# Designing a minibinder for a phasin domain-containing protein

The target was a bacterial phasin domain-containing protein.

Target sequence: MERQKILQQMIDLNKIFFDSWFSMMAMFQHQTEEILKPFVDCMPGMDGRMKKFIRHWSEECKKNRETFKRDIDAGYAKAEAFFDYHAILKFQEQNEQLLNDFLSQTTWMPDDFKTAAEKMADVYKDGCDKFRRYVEKNINGVSDFSSSSGKPGRKAGSRKK

Starting binder: MEKAEKIKQKVLKKADKIQKKAAKKSKENGNGSFSSFSDIIDLFFALSDLYDEYYDDFFELLD

Modelled complex:
Amino acid sequence: MERQKILQQMIDLNKIFFDSWFSMMAMFQHQTEEILKPFVDCMPGMDGRMKKFIRHWSEECKKNRETFKRDIDAGYAKAEAFFDYHAILKFQEQNEQLLNDFLSQTTWMPDDFKTAAEKMADVYKDGCDKFRRYVEKNINGVSDFSSSSGKPGRKAGSRKK
Amino acid sequence: MEKAEKIKQKVLKKADKIQKKAAKKSKENGNGSFSSFSDIIDLFFALSDLYDEYYDDFFELLD
Repeated sequence: MERQKILQQMIDLNKIFFDSWFSMMAMFQHQTEEILKPFVDCMPGMDGRMKKFIRHWSEECKKNRETFKRDIDAGYAKAEAFFDYHAILKFQEQNEQLLNDFLSQTTWMPDDFKTAAEKMADVYKDGCDKFRRYVEKNINGVSDFSSSSGKPGRKAGSRKK
Repeated sequence: MEKAEKIKQKVLKKADKIQKKAAKKSKENGNGSFSSFSDIIDLFFALSDLYDEYYDDFFELLD
């Protein structure tokens, strides 16, 4: 009851964070394109193939960013329609994967910007890990699960018949 | 419950400020200088710090 309302507000907070992050990513990419534009247009030795390559690369980076935003937004639409601790955990895991995939595929970022984006990813992952621990401790109620999972649990799963 | 709503509103306000600053700095840098990248990157760090700060506050409410 009260916990579910707090969890809903936490999902809203995560959405606010990603919406803000996407807006700033879009501004940063636009600024990068504006910096490159005069160099490409004003370099007399720049042949048409190089201009085409830079334009194509810029379009691919934009597509990657827009795909990432679309997938995150779709996840939030589902989470807002359904309120369940395990669904939230799965949603967070999917967002972590989408974030990792985006950062690994986007090679256009300057090192300083990549460091800032990776910090954001780390903060999000830490928050997700805290929530996962909360659910394991307080919601699952099955006290035995955490003691059995304290080891690399491959052994336990493969031995029992 | 009312505390969680307050935290959300604080985050909305501060995130909006950070975005407005970033948009302003992007426009001020009409010639696309690299100094505006540093300012925008600093605002990305500020956004990340904002999230980290308020996410911990939500876990205090859950406990």

Every structure and outcome here was predicted, and none rests on binding measurements.

## Design 1: M1I and F58L

M1I and F58L were predicted to diminish binding relative to the starting binder, the first baseline. The binder's N-terminal M1 had touched target K5 and made a backbone hydrogen bond to target E2. Its F58, in the second helix, had rested against target Q9, M10 and L13. Both replacements were still hydrophobic, but the complex could not be modelled reliably, leaving the cause unclear.

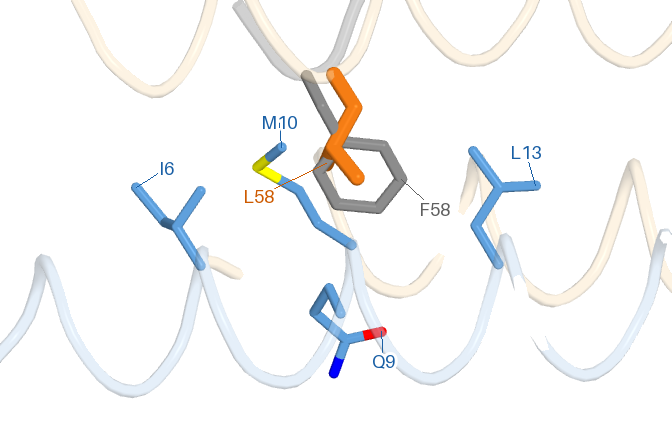
F58L beside target I6, Q9, M10 and L13, with the old side chain gray, the new one orange and target residues blue. Here and below, any dashes link polar atoms that lie close in one sampled model; the text counts only contacts that most of the models share.

## Design 2: F34L and F58I

With F34L and F58I, predicted binding hardly moved. Binder L34 only grazed target I35, where phenylalanine had made fuller contact, and binder I58 held target M10 but let go of Q9 and L13. Neither ring seemed essential, though the baseline stayed.

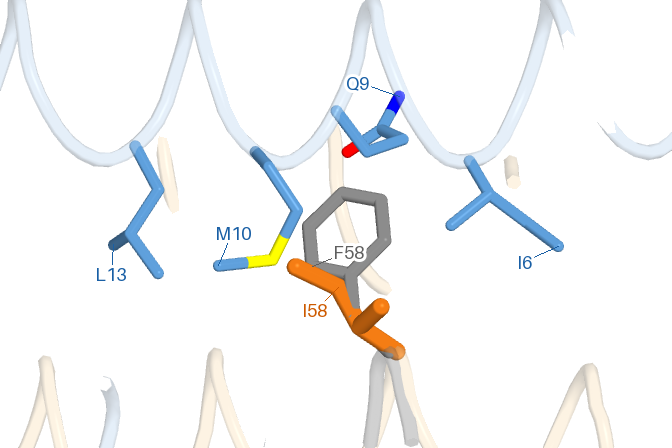
F58I with target I6, Q9, M10 and L13.

## Design 3: I40L and F59L

I40L and F59L came out level with the baseline in the prediction and were not kept. In the binder's second helix, L40 settled against target F28 and Q31, improving on isoleucine's glancing contacts. Binder L59 retained target M10, K130 and Y134 but lost F131. Gains and losses may have cancelled.

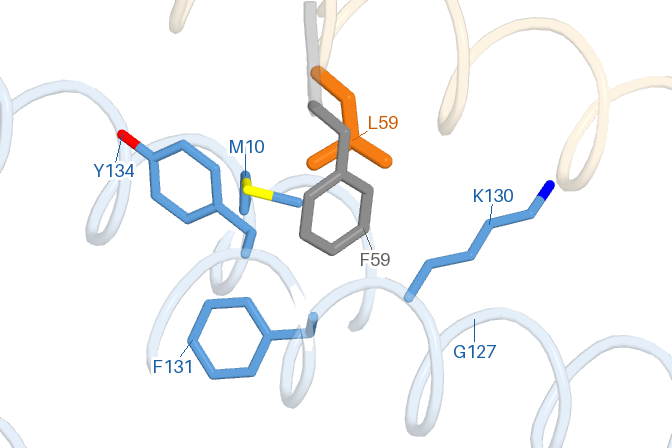
F59L among target M10, G127, K130, F131 and Y134.

## Design 4: L47N and Y54D

L47N and Y54D made the modelled interaction weaker, with no dependable pose. Binder L47 had nestled against target F17, S20 and W21, while binder Y54 merely brushed target L13. Asparagine sheds water at a cost that a largely aromatic patch is unlikely to repay, so L47N was the likelier cause, though it was not tested alone.

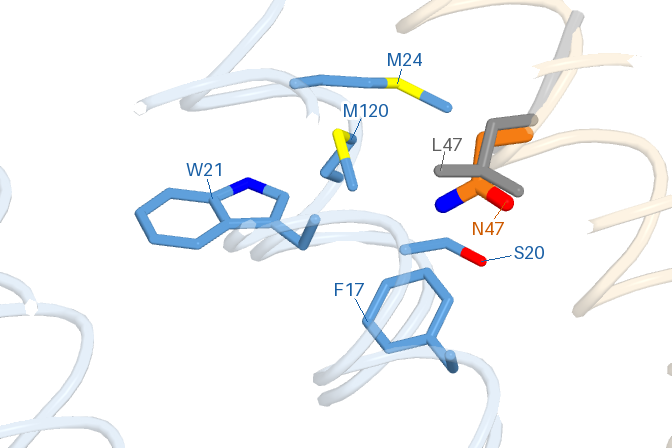
L47N near target F17, S20, W21, M24 and M120.

## Design 5: I41Q and L62R

For I41Q and L62R, the predicted effect was negative and the binder's placement uncertain. Binder I41 had contacted target F28, D112 and F113. Near the binder's C-terminus, L62 had lain against target I6, L7 and Y134. Arginine's charge probably suited that hydrophobic cluster poorly, although the longer glutamine at 41 could also have interfered.

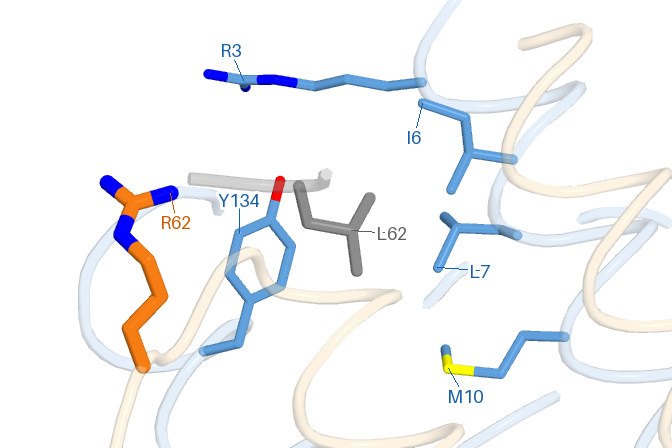
L62R laid onto the earlier design's pose, with target R3, I6, L7, M10 and Y134.

## Design 6: F45Q, Y51G, D56I and F59H

The design with F45Q, Y51G, D56I and F59H was expected to be a weaker binder and had no convincing pose. Glycine, which also tends to destabilize helices, removed binder Y51's hydrogen bond to target N14 and its packing against F17 and V123. Isoleucine could not replace binder D56's salt bridge to target K130. Binder F45, beside target T115, A116 and K119, and binder F59, beside target M10 and F131, both became more polar. Any of these changes could have mattered.

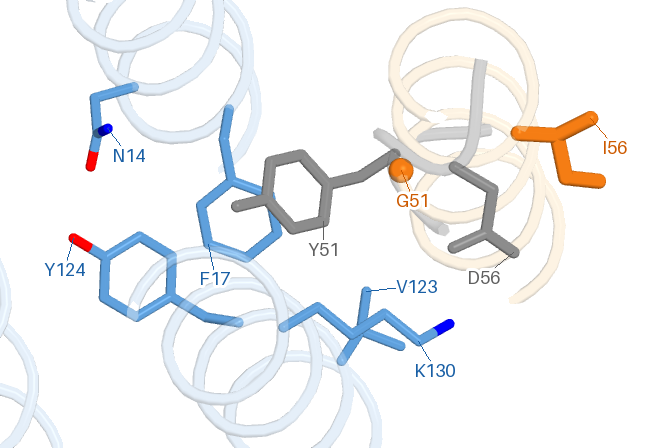
Y51G and D56I with target N14, F17, V123, Y124 and K130.

## Design 7: A22E and F59M

A22E and F59M came out behind in the prediction, without a trustworthy pose. In the binder's first helix, A22 had fitted against target M24 and M27, which offer no partner for a negative charge. Since leucine had been tolerated at binder position 59, the glutamate was more suspect than the methionine.

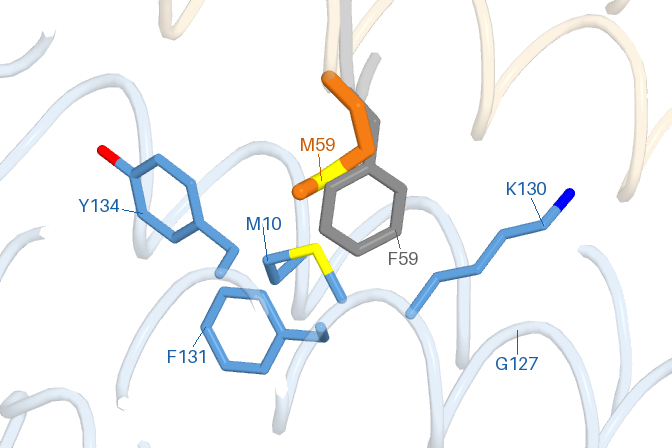
F59M among target M10, G127, K130, F131 and Y134.

## Design 8: E2N, F37L, F45Y and S48A

Together, E2N, F37L, F45Y and S48A were predicted to boost binding greatly, and this design became the baseline. Binder L37 kept target F28, Q31 and I35 but gave up T32. Binder Y45 and A48 both loosened their hold on target K119, and binder N2 just reached target K5. Elsewhere, binder I40 met target F28, and binder L62 gained a backbone hydrogen bond to target R3.

These contacts did not account for so large a gain. Alanine favors helices more than serine does, which may have helped, but no substitution could be singled out.

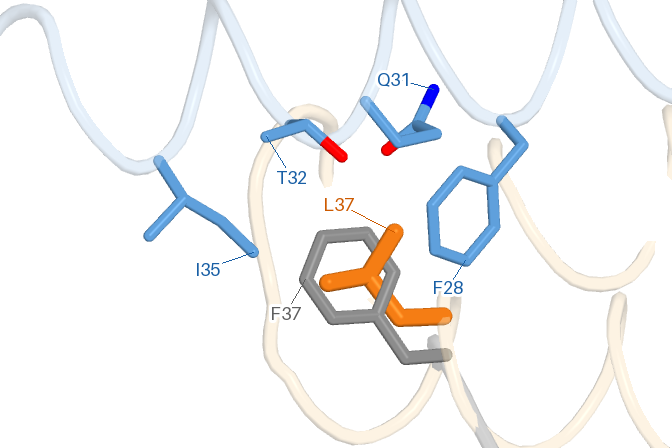
F37L against target F28, Q31, T32 and I35.

## Design 9: Q19E and Y51K

After Q19E and Y51K, the modelled interaction became much weaker and the pose unreliable. Binder Q19 had hydrogen-bonded to target S20 and S23, and glutamate exchanged its amide for a charge. Binder Y51 had both hydrogen-bonded to target N14 and leaned on F17. A flexible, charged lysine was probably a poor stand-in for that ring and hydroxyl.

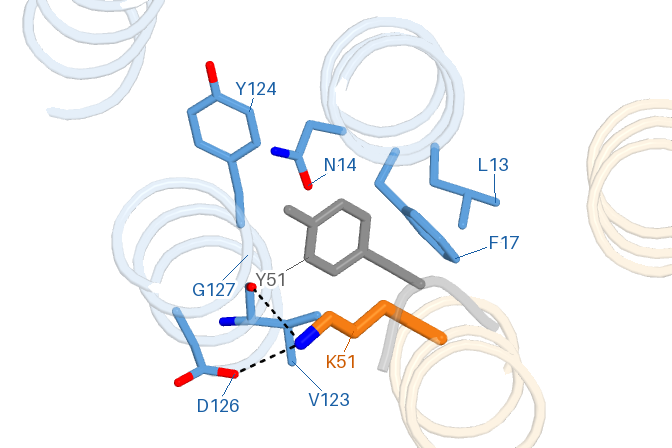
Y51K near target L13, N14, F17, V123, Y124, D126 and G127.

## Design 10: E5K and L12K

E5K and L12K had a neutral predicted effect, so the baseline stood. In the binder's first helix, K5 lost glutamate's hydrogen bond to target Q9. Binder K12 still touched target I16, presumably through its hydrocarbon stem. The pose shifted, trading other contacts, which suggested some play along this helix.

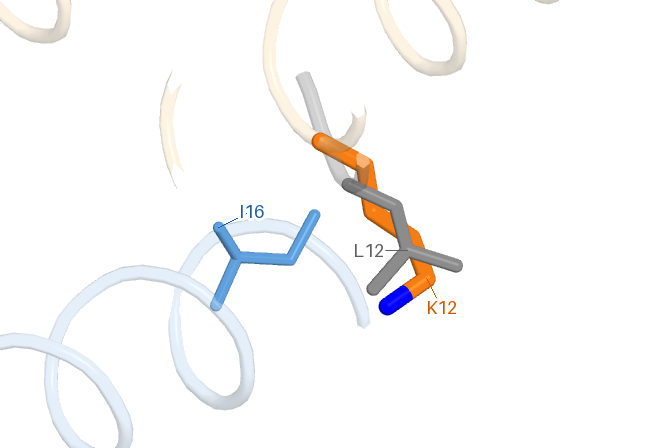
L12K beside target I16.

## Design 11: I41F, Y55N, L62N and D63Y

I41F, Y55N, L62N and D63Y came out far behind in the prediction, with no credible pose. Binder I41 had sat against target F28, where a ring may have been too bulky. Asparagines replaced binder Y55, which covered target M10, and binder L62, which contacted target R3, I6 and L7. The binder's terminal D63 had scarcely reached target R3. As in design 5, positions 41 and 62 changed together, so their effects could not be separated.

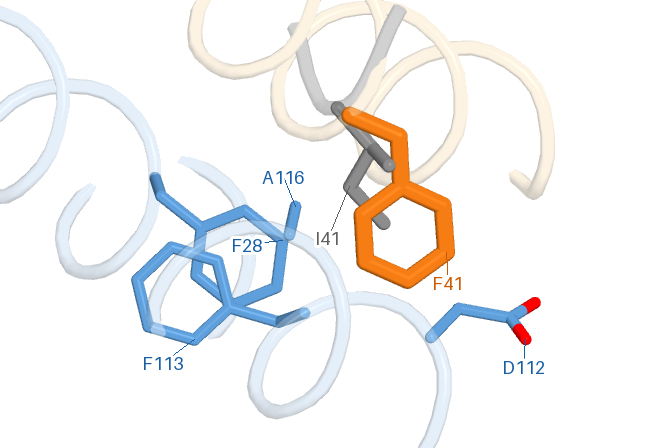
I41F laid onto the earlier design's pose, with target F28, D112, F113 and A116.

## Design 12: K8R and Q19R

The predicted effect of K8R and Q19R was probably negative, and neither was kept. Binder R8 touched target Q9 and L13 but lacked lysine's hydrogen bond to Q9 and salt bridge to D12. Binder R19 lay against target S20 and S23 without glutamine's hydrogen bonds. Arginine is a capable donor, but its geometry may not have matched these partners.

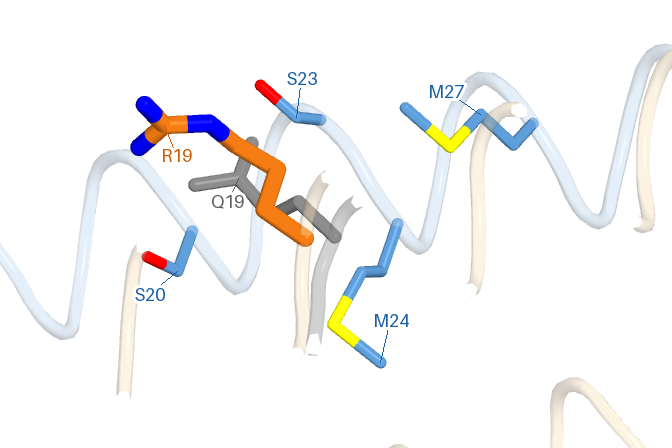
Q19R with target S20, S23, M24 and M27.

## Design 13: A4G, L12T, A15K and D56E

A4G, L12T, A15K and D56E left predicted binding about the same and were set aside. Binder K15 reached further than alanine, forming a salt bridge with target D19 and a hydrogen bond to S23. However, binder G4 and T12 lost target Q9 and I16, respectively, and binder E56 only skimmed target K130. The pose shifted and binder K8 lost its salt bridge, so the new bonds may simply have offset the losses.

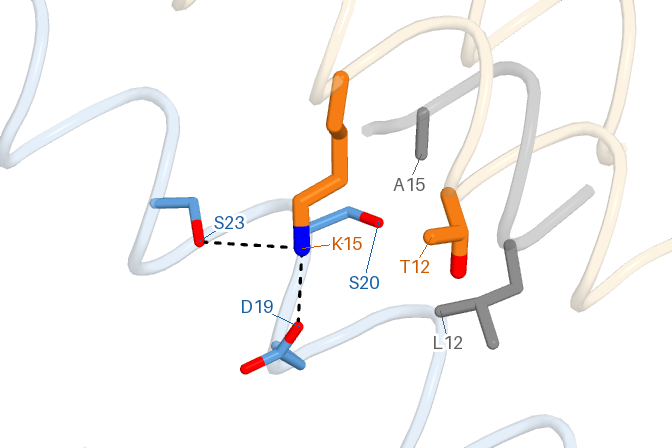
A15K and L12T with target D19, S20 and S23, the old binder laid onto the new pose.

## Design 14: S26I and I41T

S26I and I41T strengthened the modelled interaction, giving a new baseline. Late in the binder's first helix, I26 exchanged serine's hydrogen bond to target Q31 for packing against M27 and Q31. Binder T41 contacted target D112 and F113, whereas isoleucine had leaned on F28. Covering a methionine with a nonpolar side chain, or placing a small polar one beside a mixed patch, could each have helped.

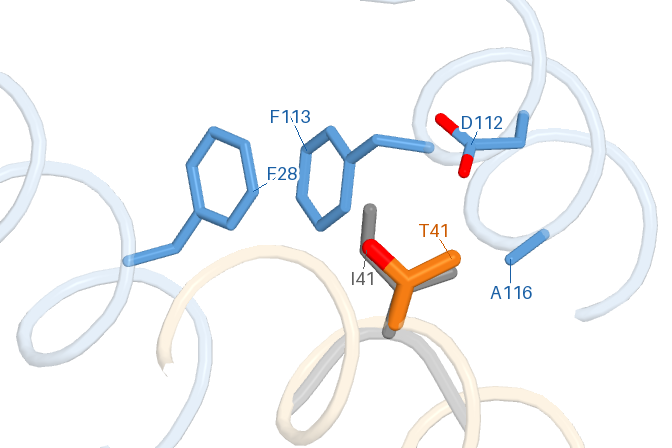
I41T near target F28, D112, F113 and A116.

## Design 15: K8N and T41S

With K8N and T41S, the design was expected to bind about as well as the baseline, which was retained. Binder N8 kept the hydrogen bond to target Q9 but lost the salt bridge to D12 and the contact with I16. Binder S41, a methyl group short of threonine, made only faint contact with target D112, F113 and A116. The salt bridge again appeared dispensable.

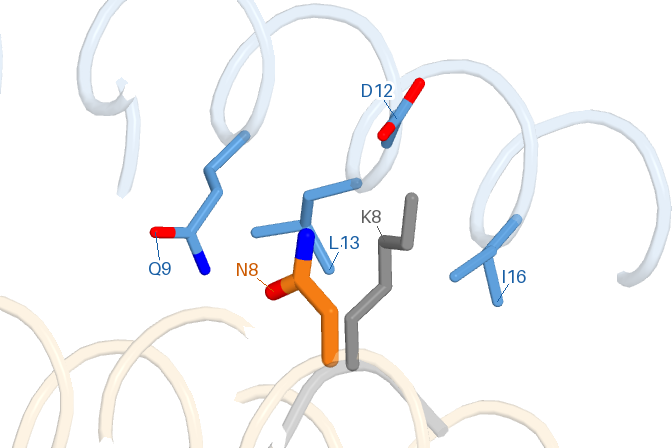
K8N with target Q9, D12, L13 and I16.

## Design 16: F44M and Y55Q

F44M and Y55Q came out ahead in the prediction and were carried forward. Midway along the binder's second helix, M44 preserved phenylalanine's contacts with target W21, M24, M25, F113 and A116, losing M120. Its flexible chain may have fitted this hydrophobic pocket more easily. Binder Q55 left target M10, stayed against G127 and gained a hydrogen bond to the backbone of V123. Either substitution could have supplied the gain.

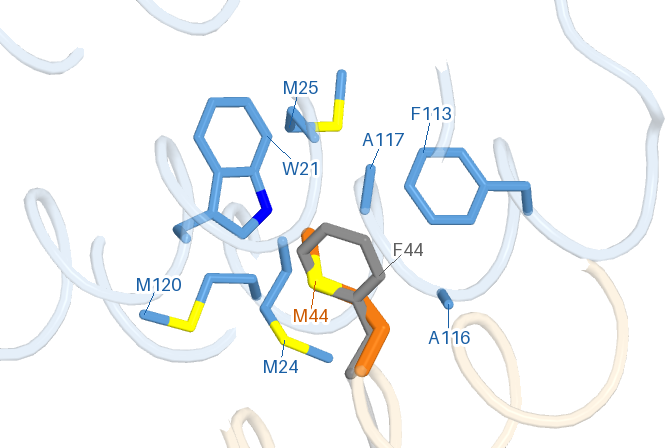
F44M among target W21, M24, M25, F113, A116, A117 and M120.

## Design 17: I40L and Y54F

I40L and Y54F were predicted to diminish binding and were not adopted. Local contacts did not explain why: binder position 40 still met target M27 and F28, and position 54 still grazed target L13. The effect may have been indirect, since binder Y51 lost target Y124 and binder Q55 lost its hydrogen bond to target V123.

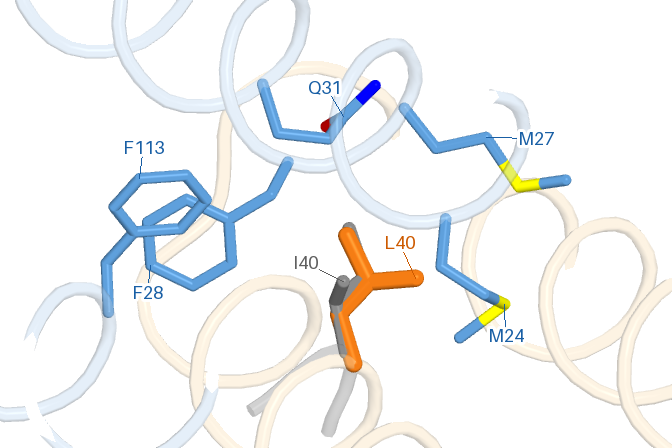
I40L near target M24, M27, F28, Q31 and F113.

## The final design and what this target wants

Design 16 was the best overall, carrying E2N, S26I, F37L, I41T, F44M, F45Y, S48A and Y55Q. It had a confidently modelled interface and was expected to be a far stronger binder than the start.

Final sequence: MNKAEKIKQKVLKKADKIQKKAAKKIKENGNGSFSSLSDITDLMYALADLYDEYQDDFFELLD

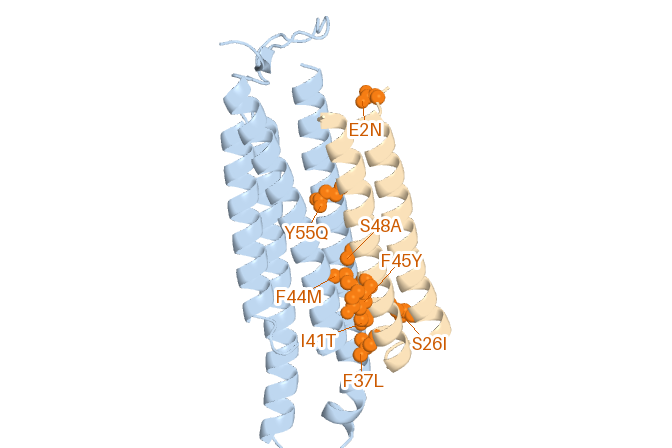
The final complex, with the target pale blue, the binder pale orange and side chains that differ from the start as orange spheres.

Substitutions always came in groups, so individual preferences remain inferences. The predictions favor a largely hydrophobic face along the binder's second helix: L37 and I40 against target F28, M44 in the pocket around target W21 and F113, L47 against target F17, positions 58 and 59 over target M10, and L62 against target I6 and L7. Aliphatic side chains served at 37 and 44 and were tolerated at 58 and 59 in some combinations. In the first helix, the models favor small A22 and nonpolar I26 beside target M24 and M27.

The favored polar contacts are binder Y51 with target N14, binder Q19 with target S20 and S23, and binder Q55 with the backbone of target V123. Binder D49 and D56 pair with target K119 and K130, and a small hydroxyl side chain suits binder position 41. Binder positions 5 and 12 appear more forgiving.

The predictions argue against charged or strongly polar side chains at binder positions 22, 47 and 62, long or bulky ones at 41, and replacing Q19 or Y51.